Engineer: The target is a DUF3887 domain-containing protein from Bacteroidaceae, and the binder is a nanobody.

Target sequence: MKQMMLLICCLLPIFSSCSSDESSTANFTVRYQEHSPWTIDPAIVETILEYQDQQQLINNSIPITIDHAELTDEDLRDMAMQAAGQAFQNMEKYDYNQVIRDAGLSVSEPVTLTISYQVGLIGNWGDDFISYVSFPLKINLQ

Starting nanobody sequence: QVQLQESGGGLVQAGGSLRLSCAASGSNFGDALMGWYRQAPGKQREFVAISFSFFRYSAGSVKGRFTISRDNAKNTVYLQMNSLEPEDTAVYYCNVYEQGETYWGQGTQVTVSA

Backbone model:
Amino acid sequence: MKQMMLLICCLLPIFSSCSSDESSTANFTVRYQEHSPWTIDPAIVETILEYQDQQQLINNSIPITIDHAELTDEDLRDMAMQAAGQAFQNMEKYDYNQVIRDAGLSVSEPVTLTISYQVGLIGNWGDDFISYVSFPLKINLQ
Amino acid sequence: QVQLQESGGGLVQAGGSLRLSCAASGSNFGDALMGWYRQAPGKQREFVAISFSFFRYSAGSVKGRFTISRDNAKNTVYLQMNSLEPEDTAVYYCNVYEQGETYWGQGTQVTVSA
């Protein structure tokens, strides 16, 4: 059916839409996945994640566009990696030591907190998250 | 000002190789998000490869043939292009994402003849 429409469209040149580029946009969400060390004060991790949410660094839509209409899993993985890069770059510019100090929190000794995020698509109900890639952010707390 | 200079494009026969370079100036970008994109005539700009932090990732359509690499001492990102095919013909652009802004080079032409 789609192939018949494309063939007919190309044989009827007065219809302007038959030769145009097709593109697709997917809206990716970055979500917390896990962190290490697991022994760090949970309030520190929660404070950082809440701040990132407020700055629209996580749980927000990152649109990525590609130049064809049908998206394969390979396309979605490529697009998700681009979304991951944008998210990582935006996250890295913040001073998370200051974020936790502003919340009245501290660590007893220097520690590297690694937070891993997953990048994927959310279904209509918010319970169908399909993860395509993950990335870590390393935060040196002192 | 951030400025990007691509080089290394040219004419090559199918099956050949090229190495593109993108030197950045105006700031030290360390592990910043830098990437390669391409635009063939009549098509939208298309993702080719991306580098951020320790990640080096090539698009599925060029995976196994194109490899991004980085020399932070020279503030330069590279694209090694192997097994080139005529469909790889395009203007190749590098970019860097810094402080909420994307900066693009002027592009370098790659032409792959049959």
């Amino acid at each position: 059916m789609k192939q018949m429409m494309l063939l007919i469209c190309c044989l009827l040149p007065i219809f302007s839409s038959c030769s145009s580029d097709e593109s697709s946009t997917a809206n990716f969400t970055v979500r917390y996945q896990e962190h290490s060390p697991w022994t760090i004060d949970p309030a520190i991790v929660e404070t950082i994640l809440e701040y990132q949410d407020q700055q629209q660094l996580i749980n927000n839509s990152i649109p990525i566009t590609i130049d064809h209409a049908e998206l394969t899993d390979e396309d979605l993985r490529d697009m998700a990696m681009q979304a991951a890069g944008q998210a990582f770059q935006n996250m890295e510019k913040y001073d998370y030591n200051q974020v936790i100090r502003d919340a009245g929190l501290s660590v007893s000794e220097p520690v590297t907190l690694t937070i891993s995020y997953q990048v994927g698509l959310i279904g209509n109900w918010g319970d169908d998250f399909i993860s395509y890639v993950s990335f870590p952010l390393k935060i040196n707390l002192q | 000002q951030v400025q990007l200079q691509e080089s290394g494009g040219g004419l090559v026969q199918a099956g050949g190789s090229l190495r593109l370079s993108c030197a950045a100036s105006g700031s030290n970008f360390g592990d910043a998000l830098m990437g390669w994109y391409r635009q063939a005539p009549g098509k939208q700009r298309e993702f080719v490869a991306i580098s951020f932090s320790f990640f080096r990732y090539s698009a599925g359509s060029v995976k196994g043939r194109f490899t991004i690499s980085r020399d932070n001492a020279k503030n330069t990102v590279y694209l090694q292009m192997n097994s080139l095919e005529p469909e790889d013909t395009a203007v190749y652009y590098c970019n860097v994402y810094e402080q909420g802004e994307t900066y693009w080079g002027q592009g370098t032409q790659v032409t792959v003849s049959a």

Analyst: The structures and the binding changes discussed here are a computational model's predictions, not laboratory observations.

Engineer: The first variant is D31T/A32L/Q99D/T102N, with two mutations in CDR1 and two in CDR3. Does it raise, lower or preserve binding to the target?

Analyst: It raises it, according to the prediction, so all four mutations enter the working design. The clearest new contact is at 99: the binder's Q99 has no steady partner, while D99 forms a salt bridge with the target's K93. Opposite charges make that a plausible contributor. T31 and L32 add little direct contact, and N102, like T102, has no steady one. Elsewhere, Y37 gains a hydrogen bond to the target's Q82, I50 now packs against Q82, and Y97 reaches Q86. The mutations came together, so none can be credited alone.

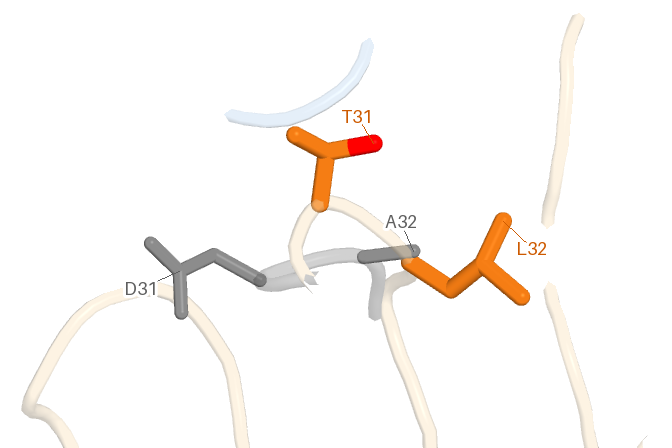
Close-up of D31T and A32L, with the old binder laid onto the new pose: old side chains are gray, new ones orange and target residues would be blue, but none is close enough to be drawn. Each close-up shows one of several predicted models, with close polar atoms joined by dashes; the description keeps to bonds found in a majority of the models.

Engineer: Next is S53R in CDR2, on that working design. Is this variant a weaker or stronger partner for the target?

Analyst: Weaker, by the prediction, so S53 stays. The serine is a small residue resting against the target's F88. R53 keeps that contact and adds a salt bridge with E92, which looks attractive on paper. The listed contacts don't explain the loss. What they do show is that a new salt bridge doesn't guarantee better predicted binding.

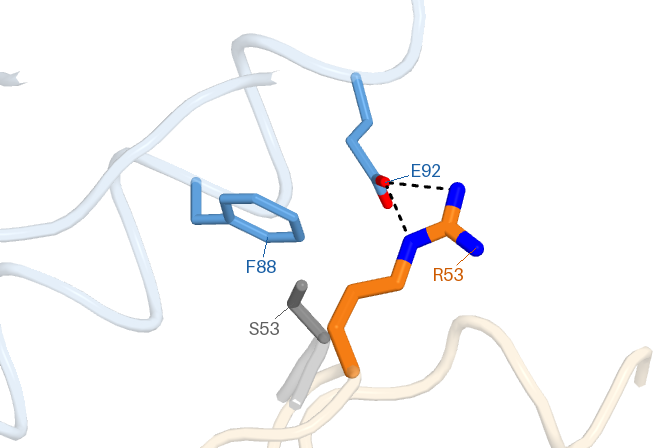
Close-up of S53R, with F88 and E92 of the target.

Engineer: Now L33I/Y57R/Y97F/G100P, which touches all three CDRs. Does it improve complementarity at the interface with the target?

Analyst: No, predicted binding worsens by a large margin, and the working design is unchanged. In that design, L33 packs against the target's G85 and Q86, Y57 packs on D78 and M81 and hydrogen-bonds to D78, and Y97 lies against Q86 and Q89. G100 makes only slight contact with N90. For the variant, the model gives no pose that can be trusted, so the new contacts can't be read and the loss can't be assigned to any one mutation.

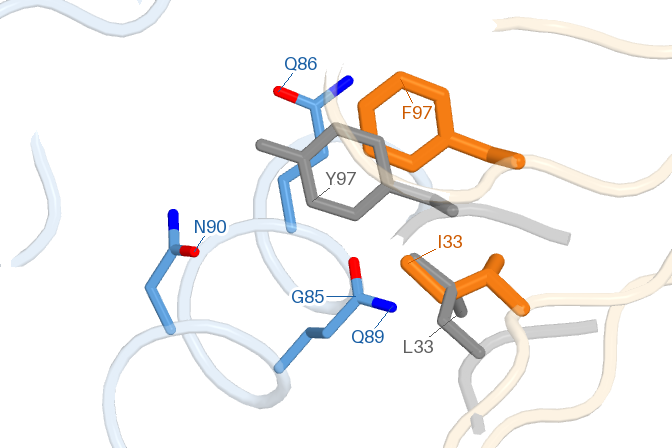
Close-up of L33I and Y97F, with G85, Q86, Q89 and N90 of the target.

Engineer: Take Y57E by itself, in CDR2. Does it raise, lower or preserve binding?

Analyst: It lowers it, the model predicts, and Y57 is retained. The tyrosine combines packing on D78 and M81 with a hydrogen bond to D78. E57 keeps only the M81 packing. A likely reason is charge: glutamate brings a negative group to a spot beside the target's own aspartate. The surroundings shift too. Q44 gains a hydrogen bond to the backbone of E22, and F47 and I50 now touch M81, but F52 loses M81, F55 loses P136 and Y97 loses Q89.

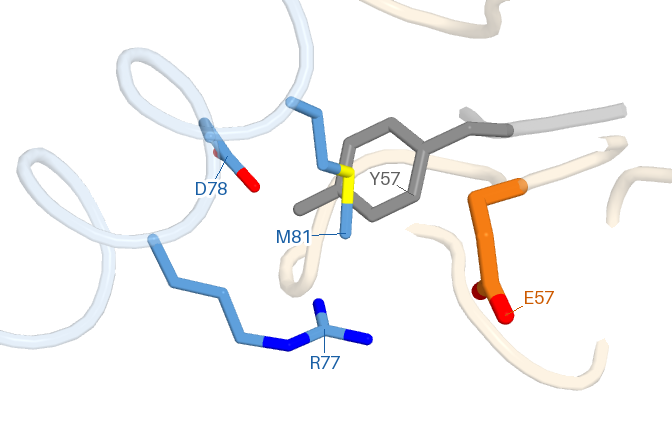
Close-up of Y57E, with R77, D78 and M81 of the target.

Engineer: The next variant is L33V/F52V/S53K/S58N, one mutation in CDR1 and three in CDR2. Is it a weaker or stronger partner?

Analyst: Much weaker, by the prediction, and none of it is carried forward. The original L33 covers G85 and Q86, F52 sits among M81, A84, G85 and F88, S53 touches F88, and S58 only grazes D78. The variant has no reliable modelled pose, so its replacement contacts are unknown. Two hydrophobic side chains shrink here, but with four mutations together the cause stays open.

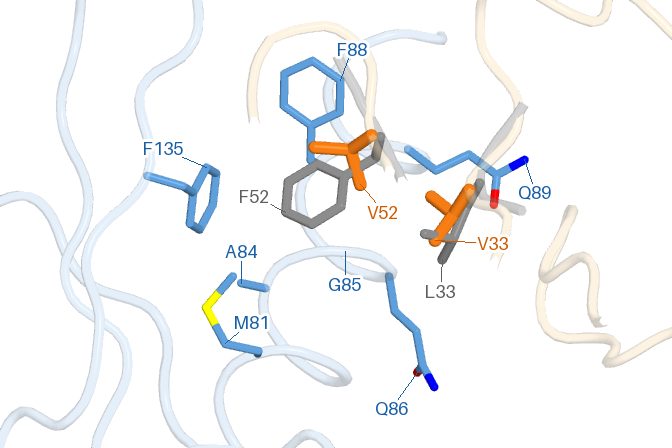
Close-up of F52V and L33V, with M81, A84, G85, Q86, F88, Q89 and F135 of the target.

Engineer: What about Y97R in CDR3? Does it improve complementarity with the target?

Analyst: No, binding is predicted to worsen greatly, so Y97 remains. The tyrosine packs on Q86 and Q89. R97 still packs on Q86, and its backbone forms a hydrogen bond to Q89, but the packing on Q89 is gone. One possible reason is that arginine brings a positive charge here without gaining an acidic partner.

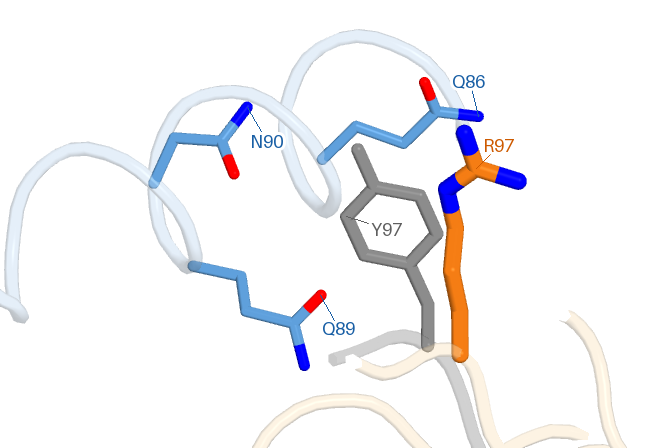
Close-up of Y97R, with Q86, Q89 and N90 of the target.

Engineer: Now F52V/S53R/R56E/S58Y, all in CDR2. Does it raise, lower or preserve binding?

Analyst: It lowers it, and the predicted drop is large. The working design keeps F52, S53, R56 and S58. Of these, F52 has the broadest contact, against M81, A84, G85 and F88. S53 touches F88, S58 barely meets D78, and R56 has no steady target contact. Again the model offers no dependable pose, so the roles of the individual mutations can't be separated.

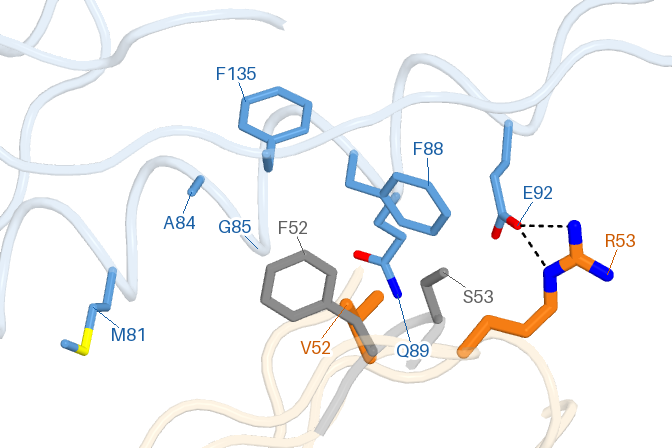
Close-up of F52V and S53R, with M81, A84, G85, F88, Q89, E92 and F135 of the target.

Engineer: Then F52Y alone, which keeps an aromatic ring at that position. Weaker or stronger?

Analyst: Much weaker, it is predicted, and F52 stays. Y52 still packs on A84, G85 and F88 but no longer on M81, and Y97 loses its packing on Q89. Tyrosine is phenylalanine plus a polar hydroxyl, and that group is probably unwelcome in this largely hydrophobic patch.

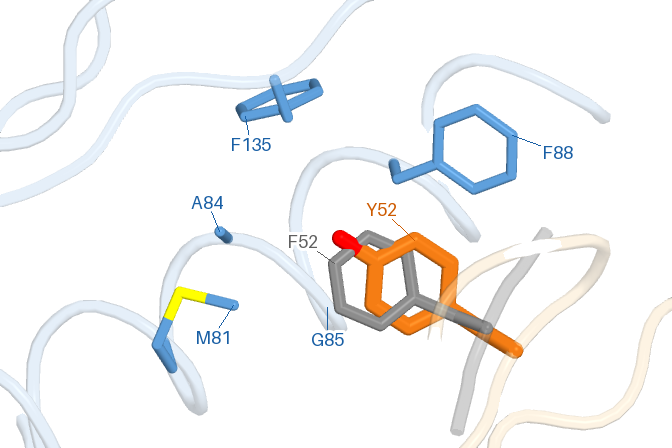
Close-up of F52Y, with M81, A84, G85, F88 and F135 of the target.

Engineer: F55I is next, also in CDR2. Does it improve complementarity at the interface?

Analyst: Yes, binding is predicted to improve, and I55 joins the working design. F55 packs on the target's F135 and P136, whereas I55 packs on M81. The mutation trades an aromatic side chain for a smaller aliphatic one, which may suit the flexible, hydrophobic methionine better.

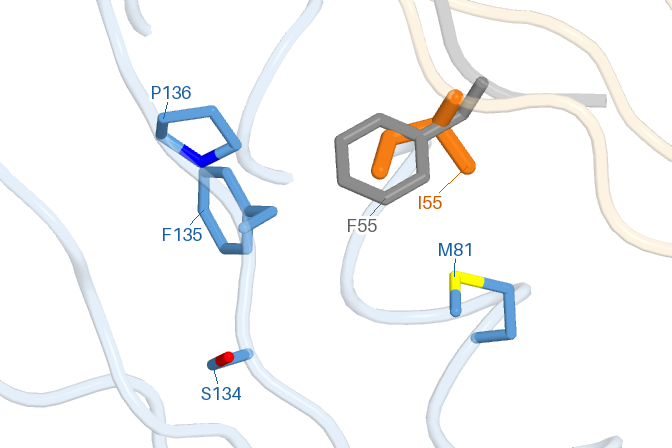
Close-up of F55I, with M81, S134, F135 and P136 of the target.

Engineer: With I55 in place, consider F52V alone. Does it raise, lower or preserve binding?

Analyst: It lowers it, by a wide predicted margin, so F52 is kept. The phenylalanine spans M81, A84, G85 and F88, while V52 holds only F88. There are gains nearby: R45 forms a salt bridge with the target's D67, and F54 and I55 both reach F88. They don't appear to compensate. Valine is probably too small to fill the space phenylalanine occupies.

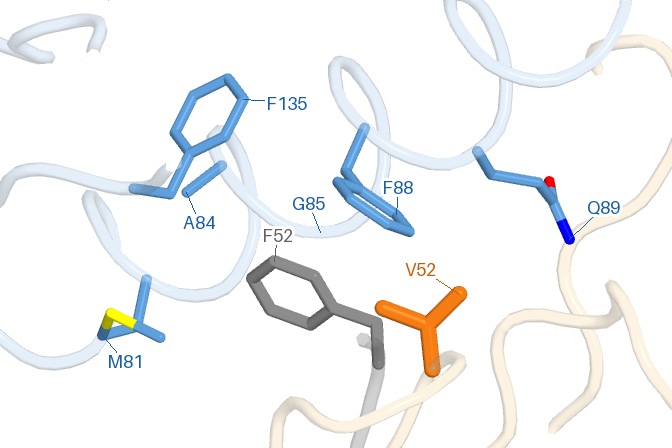
Close-up of F52V, with M81, A84, G85, F88, Q89 and F135 of the target.

Engineer: Next, T31Y/S53I/F54W/D99E, spread over the three CDRs. Is this a weaker or stronger partner?

Analyst: Much weaker, by the prediction, and the working design doesn't change. T31 packs on E92, but Y31 only skims F88, Q89 and E92. I53 adds P136 to the existing F88 contact, and W54 adds K138 to P136. At 99, the longer glutamate loses the salt bridge that D99 makes with K93, even though the charge is the same. That loss may contribute, but the four mutations aren't separated.

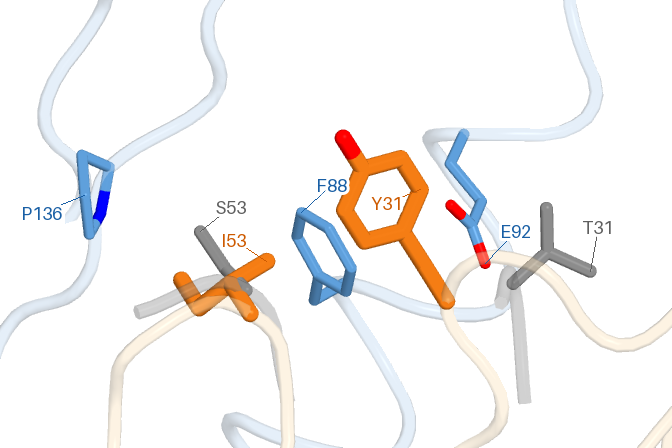
Close-up of S53I and T31Y, with F88, E92 and P136 of the target.

Engineer: Now F54E, in CDR2. Does it improve complementarity with the target?

Analyst: Yes, predicted binding improves, and E54 is carried forward. F54 packs on P136. E54 gives up that hydrophobic contact and forms a salt bridge with K138 instead. The attraction between the glutamate and the target's lysine is a reasonable explanation.

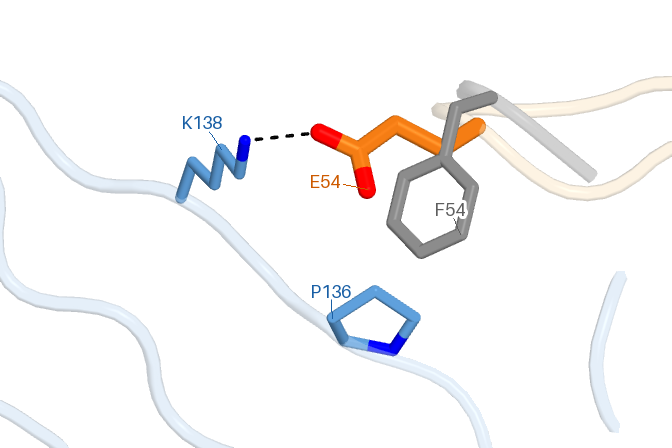
Close-up of F54E, with P136 and K138 of the target.

Engineer: On top of E54, try T31N/S53W/Y57D/Y97N. Does it raise, lower or preserve binding?

Analyst: It lowers it, with a large predicted loss, and all four original residues stay. T31 packs on E92, S53 on F88, and Y97 on Q86 and Q89. Y57 packs on R77, D78 and M81 and hydrogen-bonds to D78. The variant has no trustworthy pose. Y57D does place another acid near D78, but this combination can't show how much that matters.

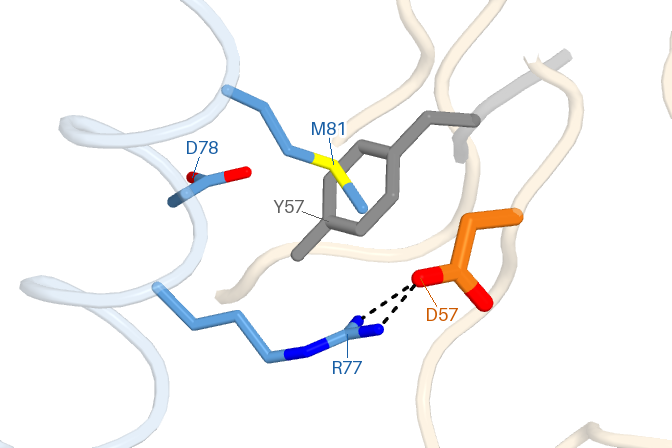
Close-up of Y57D, with R77, D78 and M81 of the target.

Engineer: S53L comes next, as a single mutation. Weaker or stronger?

Analyst: Much weaker, it is predicted, so S53 remains. Both serine and leucine pack on F88, so the direct contact hardly distinguishes them. The differences lie around it: I55 gains F135, but L33 loses Q86 and E54 loses its salt bridge with K138. The bulkier side chain may be disturbing its neighbors.

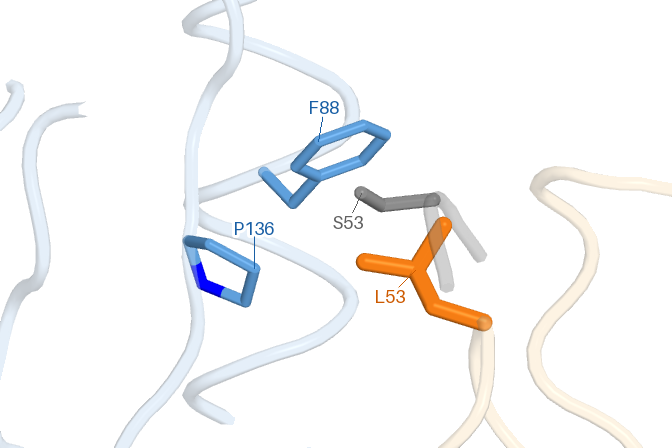
Close-up of S53L, with F88 and P136 of the target.

Engineer: And Y97N alone, in CDR3. Does it improve complementarity?

Analyst: No, predicted binding is about the same, so the working design keeps Y97. N97 loses the packing on Q86 but keeps it on Q89, and its backbone adds a hydrogen bond there. E54 also gains packing on P136, while T31 loses E92, L33 loses Q86 and Y37 loses its hydrogen bond to Q82. These gains and losses may roughly cancel.

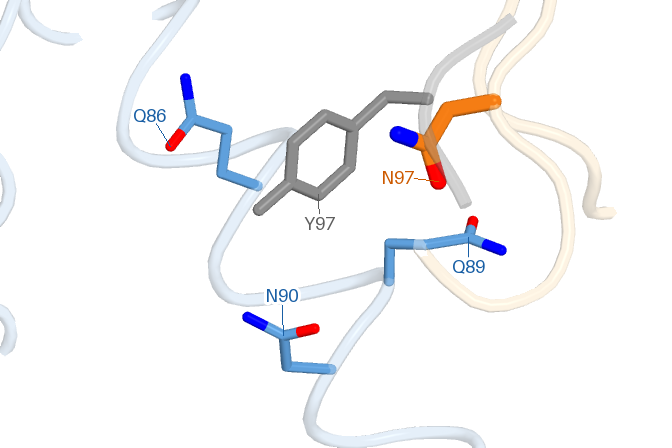
Close-up of Y97N, with Q86, Q89 and N90 of the target.

Engineer: Which design comes out best overall, then?

Analyst: The one carrying D31T/A32L/Q99D/T102N, F55I and F54E. It is predicted to bind far better than the starting nanobody, and its modelled interface is confident.

Final nanobody sequence: QVQLQESGGGLVQAGGSLRLSCAASGSNFGTLLMGWYRQAPGKQREFVAISFSEIRYSAGSVKGRFTISRDNAKNTVYLQMNSLEPEDTAVYYCNVYEDGENYWGQGTQVTVSA

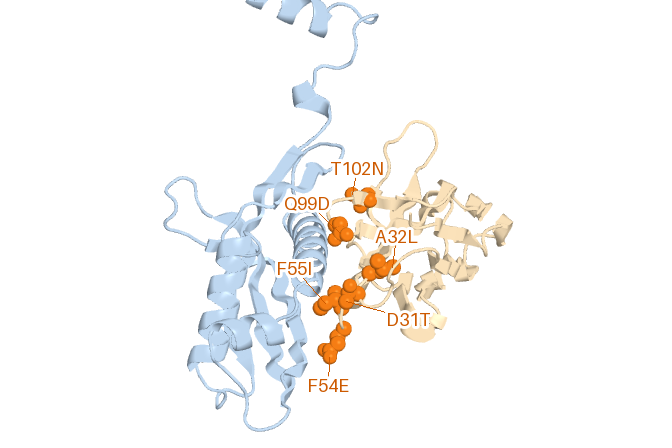
The whole final complex, with the target in pale blue, the binder in pale orange and the side chains that differ from the start as orange spheres.

Engineer: What does this target want from a binder?

Analyst: The predictions favor a hydrophobic center with well-placed charges around it. F52 anchors that center against M81, A84, G85 and F88. Both tyrosine and valine are predicted to be much worse there, so the position seems to need a side chain that is large and fully nonpolar. At 55, isoleucine is favored over phenylalanine.

Y57 pairs packing with a hydrogen bond to D78. Glutamate is predicted to weaken binding there, so an acid is best avoided; arginine and aspartate were tried only in losing combinations. Position 53 favors the small serine: arginine and leucine alone are both predicted to be worse, although each still touches F88.

Toward the edge, acids suit the target's lysines. E54 pairs with K138, and D99 pairs with K93, though D99 arrived with other mutations and its own share is unproven. At 97, tyrosine and asparagine are predicted to do about equally well, while arginine is much worse, so an uncharged side chain looks safer. L33 covers G85 and Q86, but it was changed only in combinations, so keeping it is a cautious choice, not a tested rule.